# Swapping residues in an antibody Fv against a pyrophosphokinase

The starting design is an antibody Fv whose loops sit across a helix and neighboring loops of its target, 2-amino-4-hydroxy-6-hydroxymethyldihydropteridine pyrophosphokinase. All structures and binding effects here are computed predictions, not laboratory measurements.

Target: MTHDCLLALGSNMGRRRAHLRRALGRLARLPGGKILARSRFFETAAVGPRQRRYINLAVRYRTALSPMGLLVELKRLEALGGRKPGRRWGPRPLDIDIIDYGGRRLRGPWLTLPHPRAVQRAFVLAPLQDIAPQWRPAGRATTARLLARLNPAAGTVGVARGGAD

Starting design: VH: EVQLVQSGAEVKKPGSSVKVSCKASGGDFAYYDYSWVRQAPGQGLEWMGAIVLVLGGANYAQKFQGRVTITADESTSTAYMELSSLRSEDTAVYYCARLSAHEIEPTYWGQGTLVTVSS VL: NFMLTQPHSVSESPGKTVTISCTRSSGSIGDSPVQWYQQRPGSAPTTVIYENSKRPSGVPDRFSGSIDSSSNSASLTISGLKTEDEADYYCQSLEESLYRLVFGGGTKLTVL

Modelled complex:
């Protein structure tokens, strides 16, 4: 049995697009895994004063994993993305969030679905416009309407230019 | 090959604590969940809790909340379960089990550890 | 917060087929994968089915698992019964919001 999900991916360290492309390849190899659609790459403002700008994308993703099974695998993929030879706990140049899992609602100590902060994040909503413009988290406004409501000064999000790693 | 080897049988008095170990081999220890499941004589399997290493925490069945502590030592690939304030009804075989949350691999079970609580 | 209900016991003759049911009390049986464990007397449990219908290496293909959304249940089917199949069988699933394992009460299979 498979389920269709919305995932948000980001990287702000190293070869940002390469990390994201590698993560997509690994996602496709998980049980029942299939990338059904992917957004363009977006670039966002740096989160803090000594950080690079993020490259973000969103995907519609099919999986045979349960919500918690998927979360565990995504956390493993994040850890592998930061791993360097001879180091166990390196920097993490990869972030992956479950935004929606087949419309399910969950509230637990490790996972809340739909993602509770996605509706406040331009770097999530802008890529989602490419692949899920009609998504309504918990029956609320569409992705497009939510994005239009965000404060423009909260940070700029735009389509990333080619070759910008 | 995957193996879960548990510590030996224990005889305990009421009110004391027991700590059972489970040494795992055959895989990346930090990748998996380690559950503890007990079975009283003639009874079914009862889940007590698990340590979820990639999420950095343990989760407990409500019945055991406050009495059970599940930990792990990654350097020795060993999971532990400690049950406190023992009573005679805690007499059981205690199993550890290794689970993959992504269901690519089957569950593997330890051999079991008999804990007897008697005065 | 859901329960898995199994019959207390089942019996059948060698060579025949038996099906052991595992009914979920609330939510959908399809929400989380179902595992099946065999436990012979005096032994630790072993996995005979995982991910609803998959067999670990070494488990005979006469063991099969399925789920049925209409009855909200999982089933373990053992064809060509052998006396060595006499054991207790447990189904197990996951309560996703609290990440807790849920076990069925167990079914004693007698092969007569």
């Amino acid at each position: 049995m498979t389920h269709d999900c919305l995932l948000a991916l980001g990287s702000n360290m190293g070869r940002r697009r390469a990390h994201l492309r590698r993560a997509l390849g690994r996602l496709a190899r998980l049980p029942g895994g299939k990338i059904l659609a992917r957004s363009r790459f977006f670039e966002t403002a740096a989160v803090g004063p000594r950080q690079r700008r993020y490259i973000n994308l969103a995907v519609r993703y099919r999986t045979a994993l349960s919500p918690m099974g998927l979360l565990v695998e995504l956390k493993r993929l994040e850890a592998l993305g930061g791993r360097k030879p001879g180091r166990r706990w390196g920097p993490r140049p990869l972030d992956i969030d479950i935004i929606d899992y087949g419309g399910r609602r969950l509230r637990g100590p490790w996972l809340t679905l739909p993602h509770p902060r996605a509706v406040q994040r331009a770097f999530v909503l802008a890529p989602l416009q490419d692949i899920a413009p009609q998504w309504r988290p918990a029956g609320r406004a569409t992705t497009a309407r939510l994005l239009a409501r965000l404060n423009p000064a909260a940070g700029t999000v735009g389509v990333a230019r080619g070759g910008a790693d | 090959e995957v193996q879960l080897v548990q510590s030996g049988a224990e005889v305990k008095k009421p009110g004391s604590s027991v700590k059972v170990s489970c040494k795992a081999s055959g895989g990346d220890f930090a990748y998996y969940d380690y559950s503890w499941v007990r079975q009283a004589p003639g009874q079914g399997l009862e889940w007590m809790g698990a340590i979820v290493l990639v999420l950095g925490g343990a989760n407990y069945a409500q019945k055991f909340q406050g009495r059970v502590t599940i930990t792990a030592d990654e350097s020795t690939s060993t999971a532990y379960m400690e049950l406190s304030s023992l009573r005679s009804e805690d007499t059981a075989v205690y199993y550890c089990a290794r689970l993959s949350a992504h269901e690519i691999e089957p569950t593997y079970w330890g051999q079991g550890t008999l804990v007897t609580v008697s005065s | 917060n859901f329960m898995l209900t199994q019959p207390h016991s089942v019996s059948e003759s060698p060579g025949k087929t038996v099906t052991i049911s595992c009914t979920r009390s609330s939510g959908s049986i399809g929400d989380s994968p179902v595992q099946w464990y065999q436990q012979r007397p005096g032994s630790a449990p072993t996995t005979v089915i995982y991910e609803n219908s998959k067999r670990p290496s070494g488990v005979p293909d006469r063991f099969s698992g399925s789920i049925d959304s209409s009855s909200n249940s999982a089933s373990l089917t053992i064809s060509g019964l052998k006396t060595e199949d006499e054991a207790d069988y447990y189904c197990q699933s996951l309560e996703e919001s609290l990440y807790r394992l849920v076990f069925g009460g167990g079914t004693k299979l007698t092969v007569l």

Numbering is sequential along each chain. Heavy-chain Tyr31 and His102 hydrogen-bond to Glu73 on the target helix. Heavy-chain Leu55 and light-chain Tyr99 together cover a hydrophobic patch of target Met68, Leu71, Val72 and Trp110. Each mutant is compared with its parent, the best design so far.

## Valine in place of heavy-chain Gly57, tyrosine in place of light-chain Leu94, methionine in place of light-chain Glu96

What do these CDR-H2 and CDR-L3 swaps do? They are predicted to impair binding greatly. Glu96 hydrogen-bonds to target Ser66 and the Met68 backbone, which methionine is unlikely to reproduce, while Gly57 and Leu94 only graze the target. The mutant cannot be placed reliably, and no single swap can be blamed.

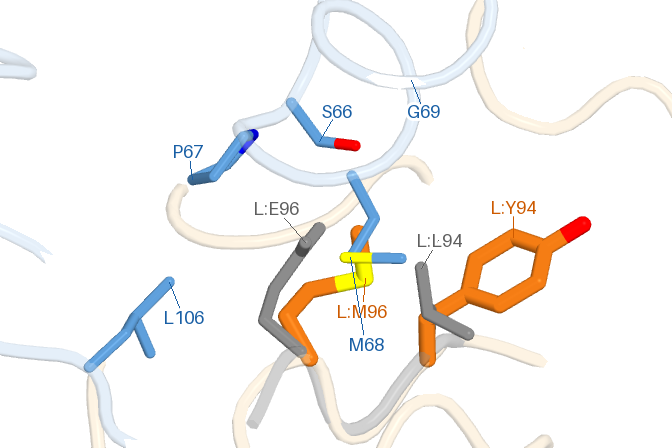
Light-chain Met96 and Tyr94 overlaid on the parent's pose near target Ser66 and Met68, with old side chains gray, new ones orange and target residues blue. Only one of the repeated predictions is pictured each time, with dashes for its possible hydrogen bonds; the text follows the consensus of the predictions, so the two can differ.

## Leucine in place of light-chain Tyr99

How does an aliphatic side chain fare in CDR-L3? It is predicted to impair binding sharply. Tyrosine lies against target Met68 and Trp110, and leucine may lack the flat surface they need, though its placement is uncertain.

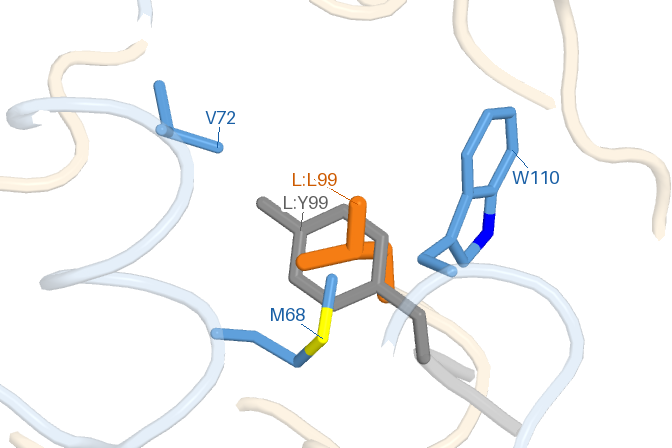
Light-chain Leu99 with target Met68, Val72 and Trp110.

## Methionine in place of heavy-chain Ala101, aspartate in place of light-chain Glu95

What follows from lengthening one side chain and shortening another? The pair is predicted to impair binding severely. Ala101, in CDR-H3, touches target Val72, while Glu95 has no steady contact. Without a dependable mutant structure, the cause stays open.

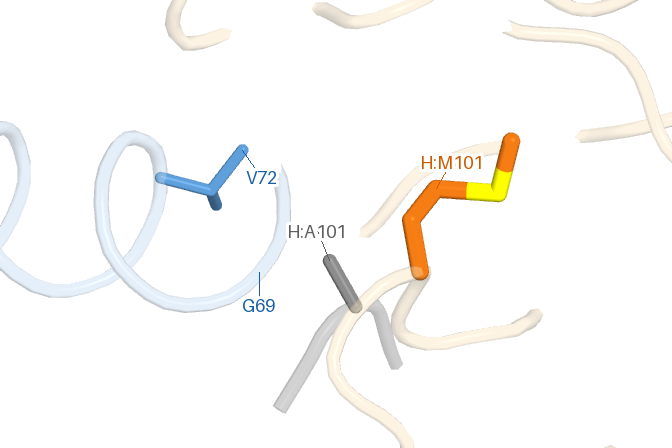
Heavy-chain Met101 with target Gly69 and Val72.

## Leucine in place of heavy-chain Ile104, isoleucine in place of light-chain Leu94

Does branching matter here? Predicted binding is about the same, and the parent stays. Leu104 still meets target Pro31, as suits a similar hydrophobic residue. A glancing contact with target Met68 disappears, as does the salt bridge from heavy-chain Glu74 to target Arg88.

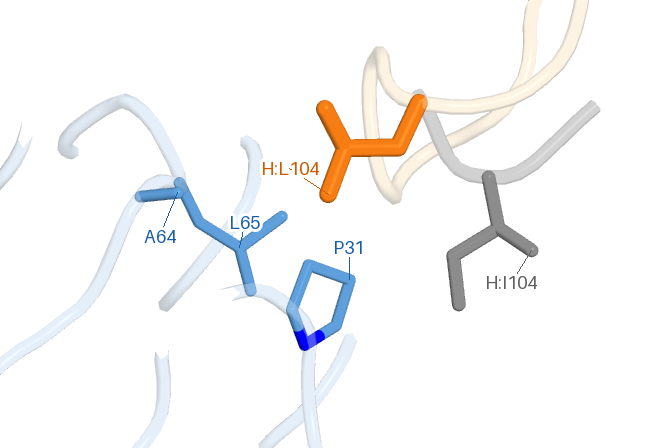
Heavy-chain Leu104 with target Pro31, Ala64 and Leu65.

## Asparagine in place of heavy-chain Tyr31, leucine in place of light-chain Pro33, phenylalanine in place of light-chain Tyr99

What happens when CDR-H1, CDR-L1 and CDR-L3 change together? The mutant is predicted to impair binding greatly and has no trustworthy pose. In the parent, Tyr31 meets target Glu73 and Arg76, Pro33 brushes target Ser66, and Tyr99 covers the hydrophobic patch. Any of the swaps could be responsible.

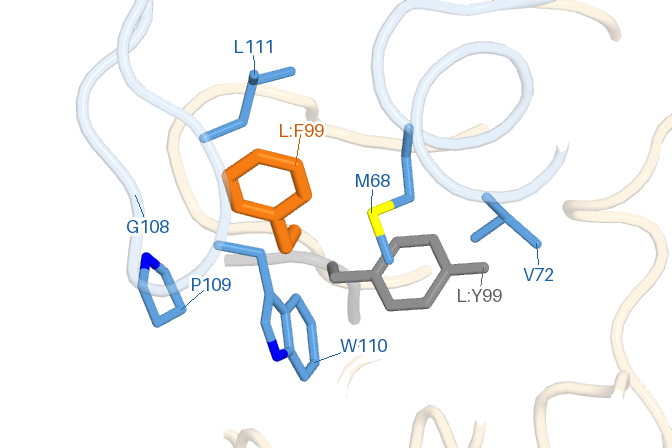
Light-chain Phe99 with target Met68, Pro109 and Trp110.

## Tryptophan in place of light-chain Tyr99

What does a larger ring do? It is predicted to impair binding. The resulting pose is uncertain, but the space beside target Met68 and Trp110 may suit tyrosine's particular shape.

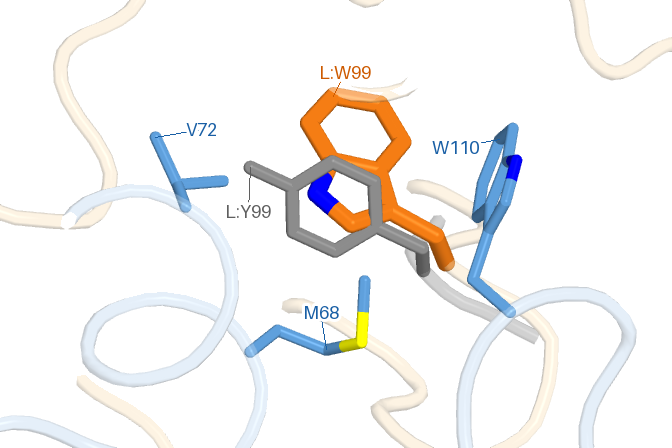
Light-chain Trp99 with target Met68, Val72 and Trp110.

## Phenylalanine in place of heavy-chain His102

How does a nonpolar ring fare in CDR-H3? This swap is predicted to impair binding severely. Histidine rests on target Leu65 and hydrogen-bonds to target Glu73. Phenylalanine cannot make that bond, a plausible reason why no reliable pose emerges.

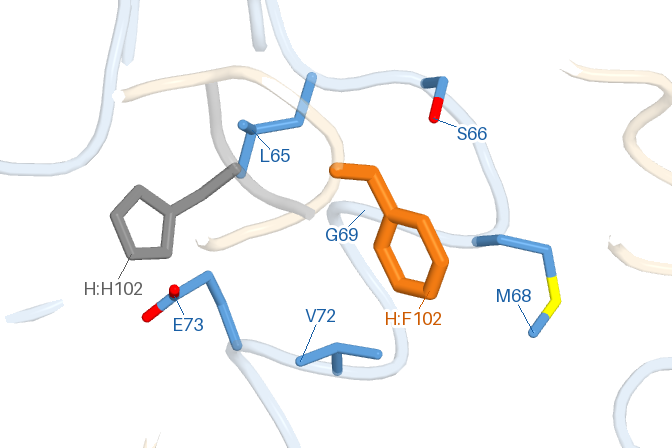
Heavy-chain Phe102 overlaid on the parent's pose near target Leu65 and Glu73.

## Asparagine in place of heavy-chain His102

And an amide at the same position? Predicted binding holds roughly level, so the parent stays. Asparagine keeps the bond to target Glu73 but leaves target Leu65, suggesting that the bond matters more than the ring. The heavy-chain Glu74 salt bridge is again lost.

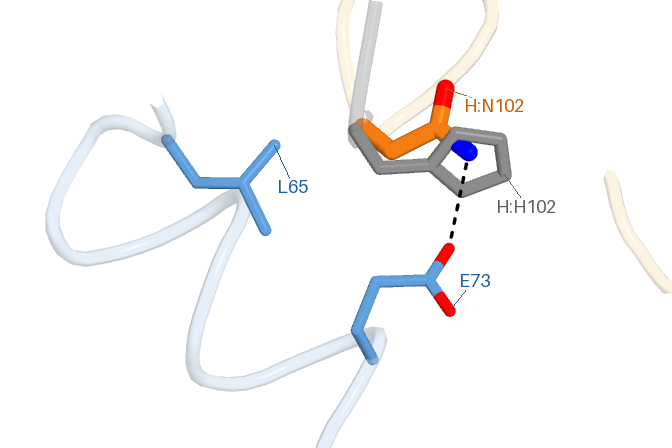
Heavy-chain Asn102 with target Leu65 and Glu73.

## Aspartate in place of heavy-chain Leu53, methionine in place of heavy-chain Ala101, asparagine in place of light-chain Ser97

How does Met101 fare in different company? The trio is predicted to improve binding and becomes the parent. Methionine reaches target Met68 as well as Val72, Asn97 hydrogen-bonds to the target backbone at Arg107 and Gly108, where serine only brushed, and Asp53 makes no steady contact.

The pose shifts: heavy-chain Val52 gains target Trp110, while heavy-chain Val54 and Leu55 leave target Val72 and heavy-chain Ile104 leaves target Pro31. No swap earns sole credit.

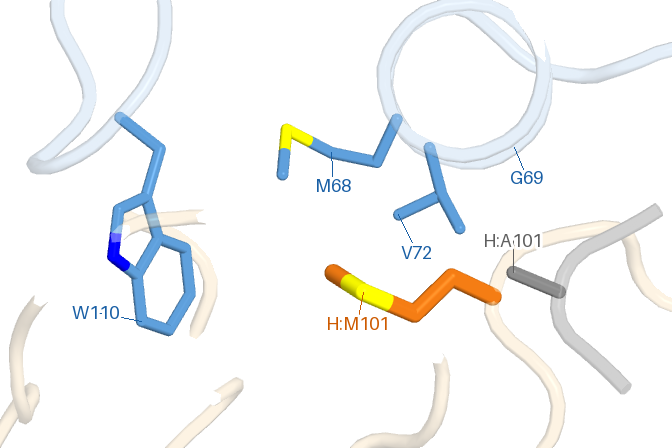
Heavy-chain Met101 with target Met68, Val72 and Trp110.

## Glutamine in place of light-chain Arg100

What does removing a CDR-L3 charge do? It is predicted to improve binding and is carried forward. Neither residue steadily touches the target, so the effect is probably indirect. Heavy-chain Leu55 regains target Val72, and the heavy-chain Gly57 backbone hydrogen-bonds to target Trp110.

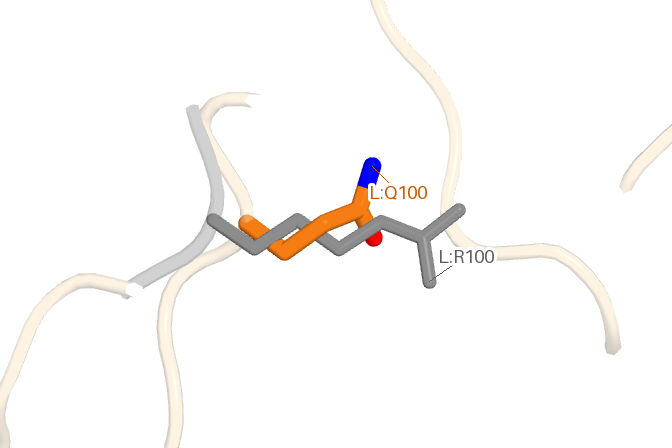
Glutamine in place of light-chain Arg100, with no target residue nearby.

## Phenylalanine in place of heavy-chain Leu55 and light-chain Tyr99, asparagine in place of light-chain Ser53

What comes of two phenylalanines and a CDR-L2 swap? Together they are predicted to impair binding. Phe55 adds target Met68 to its contacts, Phe99 trades target Pro109 for Gly108, and Asn53 stays out of contact. Crowding or the missing hydroxyl might matter, but the contacts do not settle it.

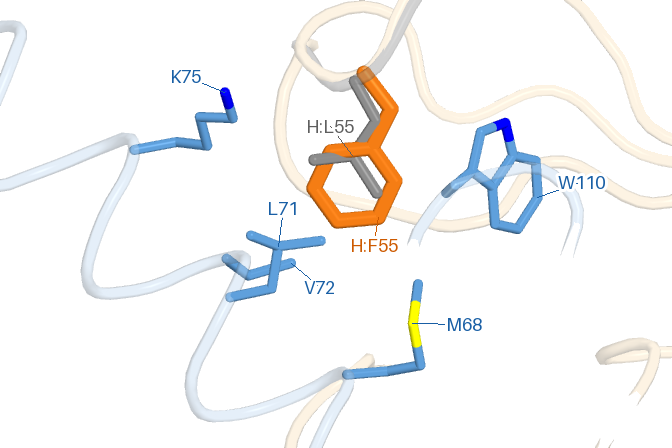
Heavy-chain Phe55 with target Met68, Leu71 and Trp110.

## Glutamate in place of heavy-chain Asp33, aspartate in place of heavy-chain Ile104

How do these acidic residues in CDR-H1 and CDR-H3 fare? They are predicted to improve binding, and both join the parent. Contacts do not explain it: neither position engages the target, light-chain Asn97 loses its bond to target Arg107, and light-chain Tyr99 leaves target Pro109.

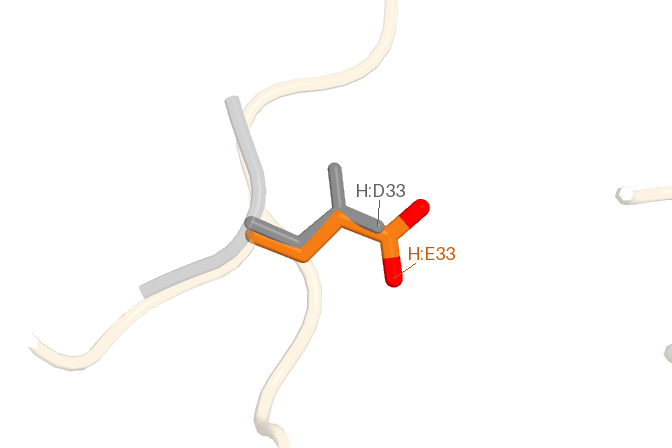
Glutamate in place of heavy-chain Asp33, with no target residue nearby.

## Phenylalanine in place of heavy-chain Tyr31

Does this hydroxyl matter? Predicted binding is essentially unchanged, and tyrosine stays. Both rings lie against target Val72 and Arg76, with phenylalanine also reaching target Trp89, so the hydroxyl seems dispensable in this pose.

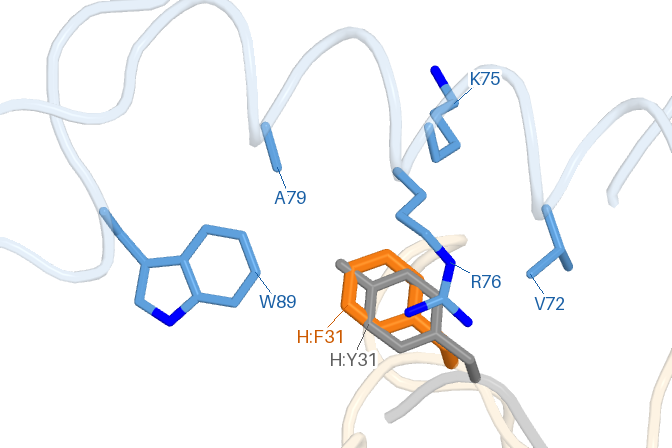
Heavy-chain Phe31 with target Val72, Arg76 and Trp89.

## Isoleucine in place of light-chain Tyr99

What does a beta-branched residue do here? It is predicted to impair binding. Isoleucine still touches target Met68 and Trp110, but heavy-chain Leu55 leaves target Val72 and light-chain Glu96 loses its salt bridge to target Arg104. Tyrosine may help position the wider interface.

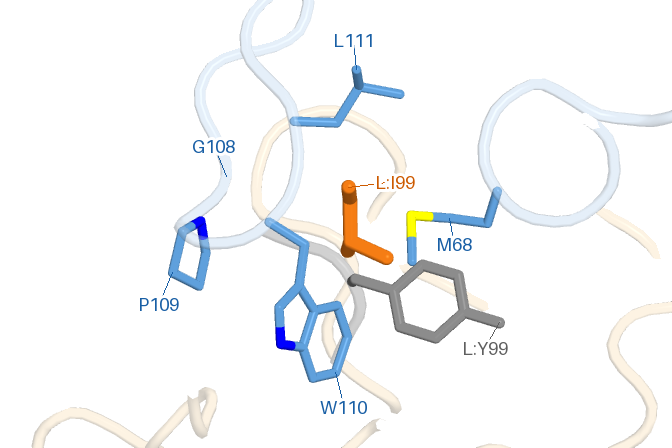
Light-chain Ile99 with target Met68, Pro109 and Trp110.

## Arginine in place of heavy-chain Leu99

What about a positive charge in CDR-H3? The swap is predicted to improve binding and is kept. Neither side chain has a steady target contact. Light-chain Tyr99 regains target Pro109, perhaps through an adjustment of the loops.

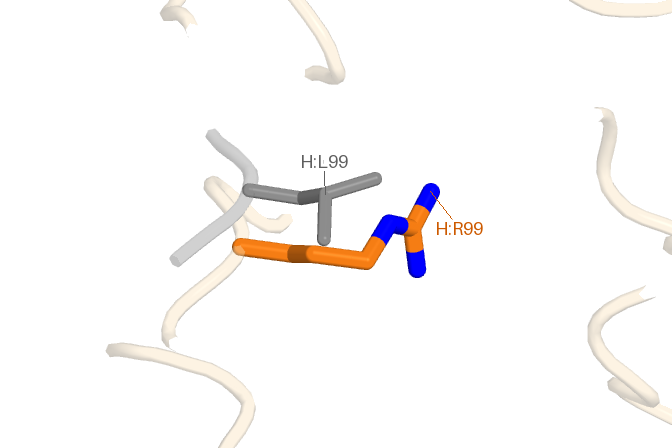
Arginine in place of heavy-chain Leu99, with no target residue nearby.

## Serine in place of heavy-chain Asp53

Does this CDR-H2 charge matter? Predicted binding is much the same, and aspartate stays. Neither residue holds a target contact, which suggests a tolerant position.

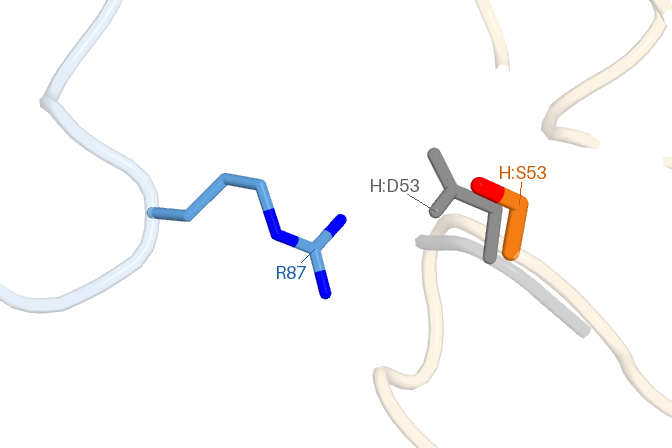
Heavy-chain Ser53 with target Arg87.

## Leucine in place of heavy-chain Asp53, alanine in place of heavy-chain Met101, serine in place of light-chain Asn97

What if the earlier trio is reversed? Predicted binding stays about level, and the parent is retained. Alanine loses target Met68, and light-chain Tyr99 loses target Pro109. However, Ser97 makes backbone hydrogen bonds with target Arg107 and Gly108, and light-chain Glu96 and Leu98 gain packing. Later swaps may have made the trio unnecessary.

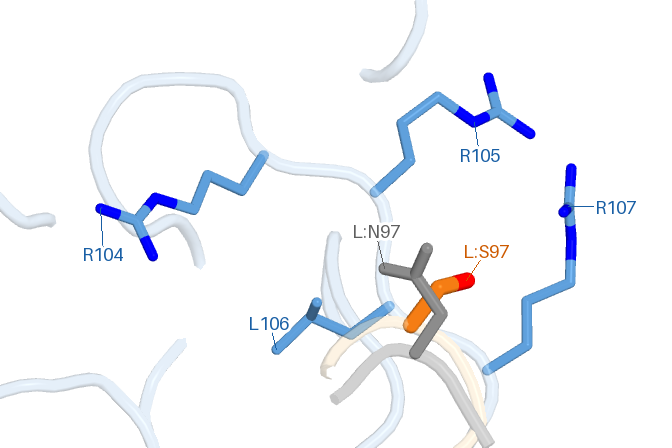
Light-chain Ser97 with target Arg104, Leu106 and Arg107.

## The resulting design and what the target wants

Best design: VH: EVQLVQSGAEVKKPGSSVKVSCKASGGDFAYYEYSWVRQAPGQGLEWMGAIVDVLGGANYAQKFQGRVTITADESTSTAYMELSSLRSEDTAVYYCARRSMHEDEPTYWGQGTLVTVSS VL: NFMLTQPHSVSESPGKTVTISCTRSSGSIGDSPVQWYQQRPGSAPTTVIYENSKRPSGVPDRFSGSIDSSSNSASLTISGLKTEDEADYYCQSLEENLYQLVFGGGTKLTVL

It carries heavy-chain Glu33, Asp53, Arg99, Met101 and Asp104 with light-chain Asn97 and Gln100. Together these are predicted to improve binding greatly over the start, with a confidently modelled interface.

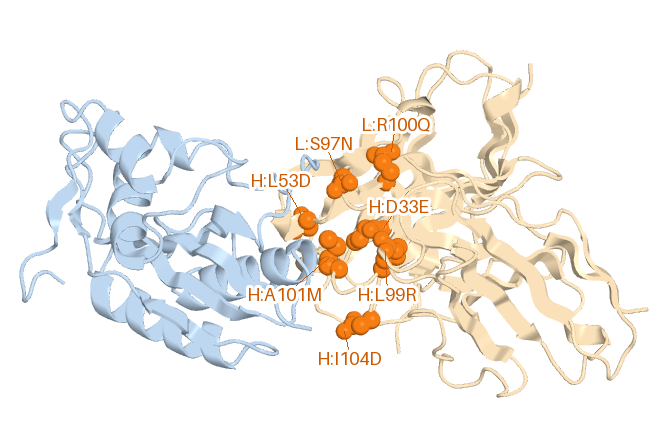
The final complex, target pale blue and binder pale orange, with changed side chains as orange spheres.

The predictions favor covering target Met68, Leu71, Val72 and Trp110 with tyrosine at light-chain 99, leucine at heavy-chain 55, and methionine or alanine at heavy-chain 101. They also favor a hydrogen-bond donor at heavy-chain 102 for target Glu73, and accept tyrosine or phenylalanine at heavy-chain 31.

Around this core, acidic heavy-chain Asp28 and light-chain Glu96 pair with target Arg76 and Arg104, while the backbones of heavy-chain Gly57 and light-chain Asn97 bond to target Trp110 and Gly108. Several predicted gains come from polar or charged residues outside direct contact.

The predictions argue against aliphatic residues or tryptophan at light-chain 99, and against a nonpolar ring facing target Glu73.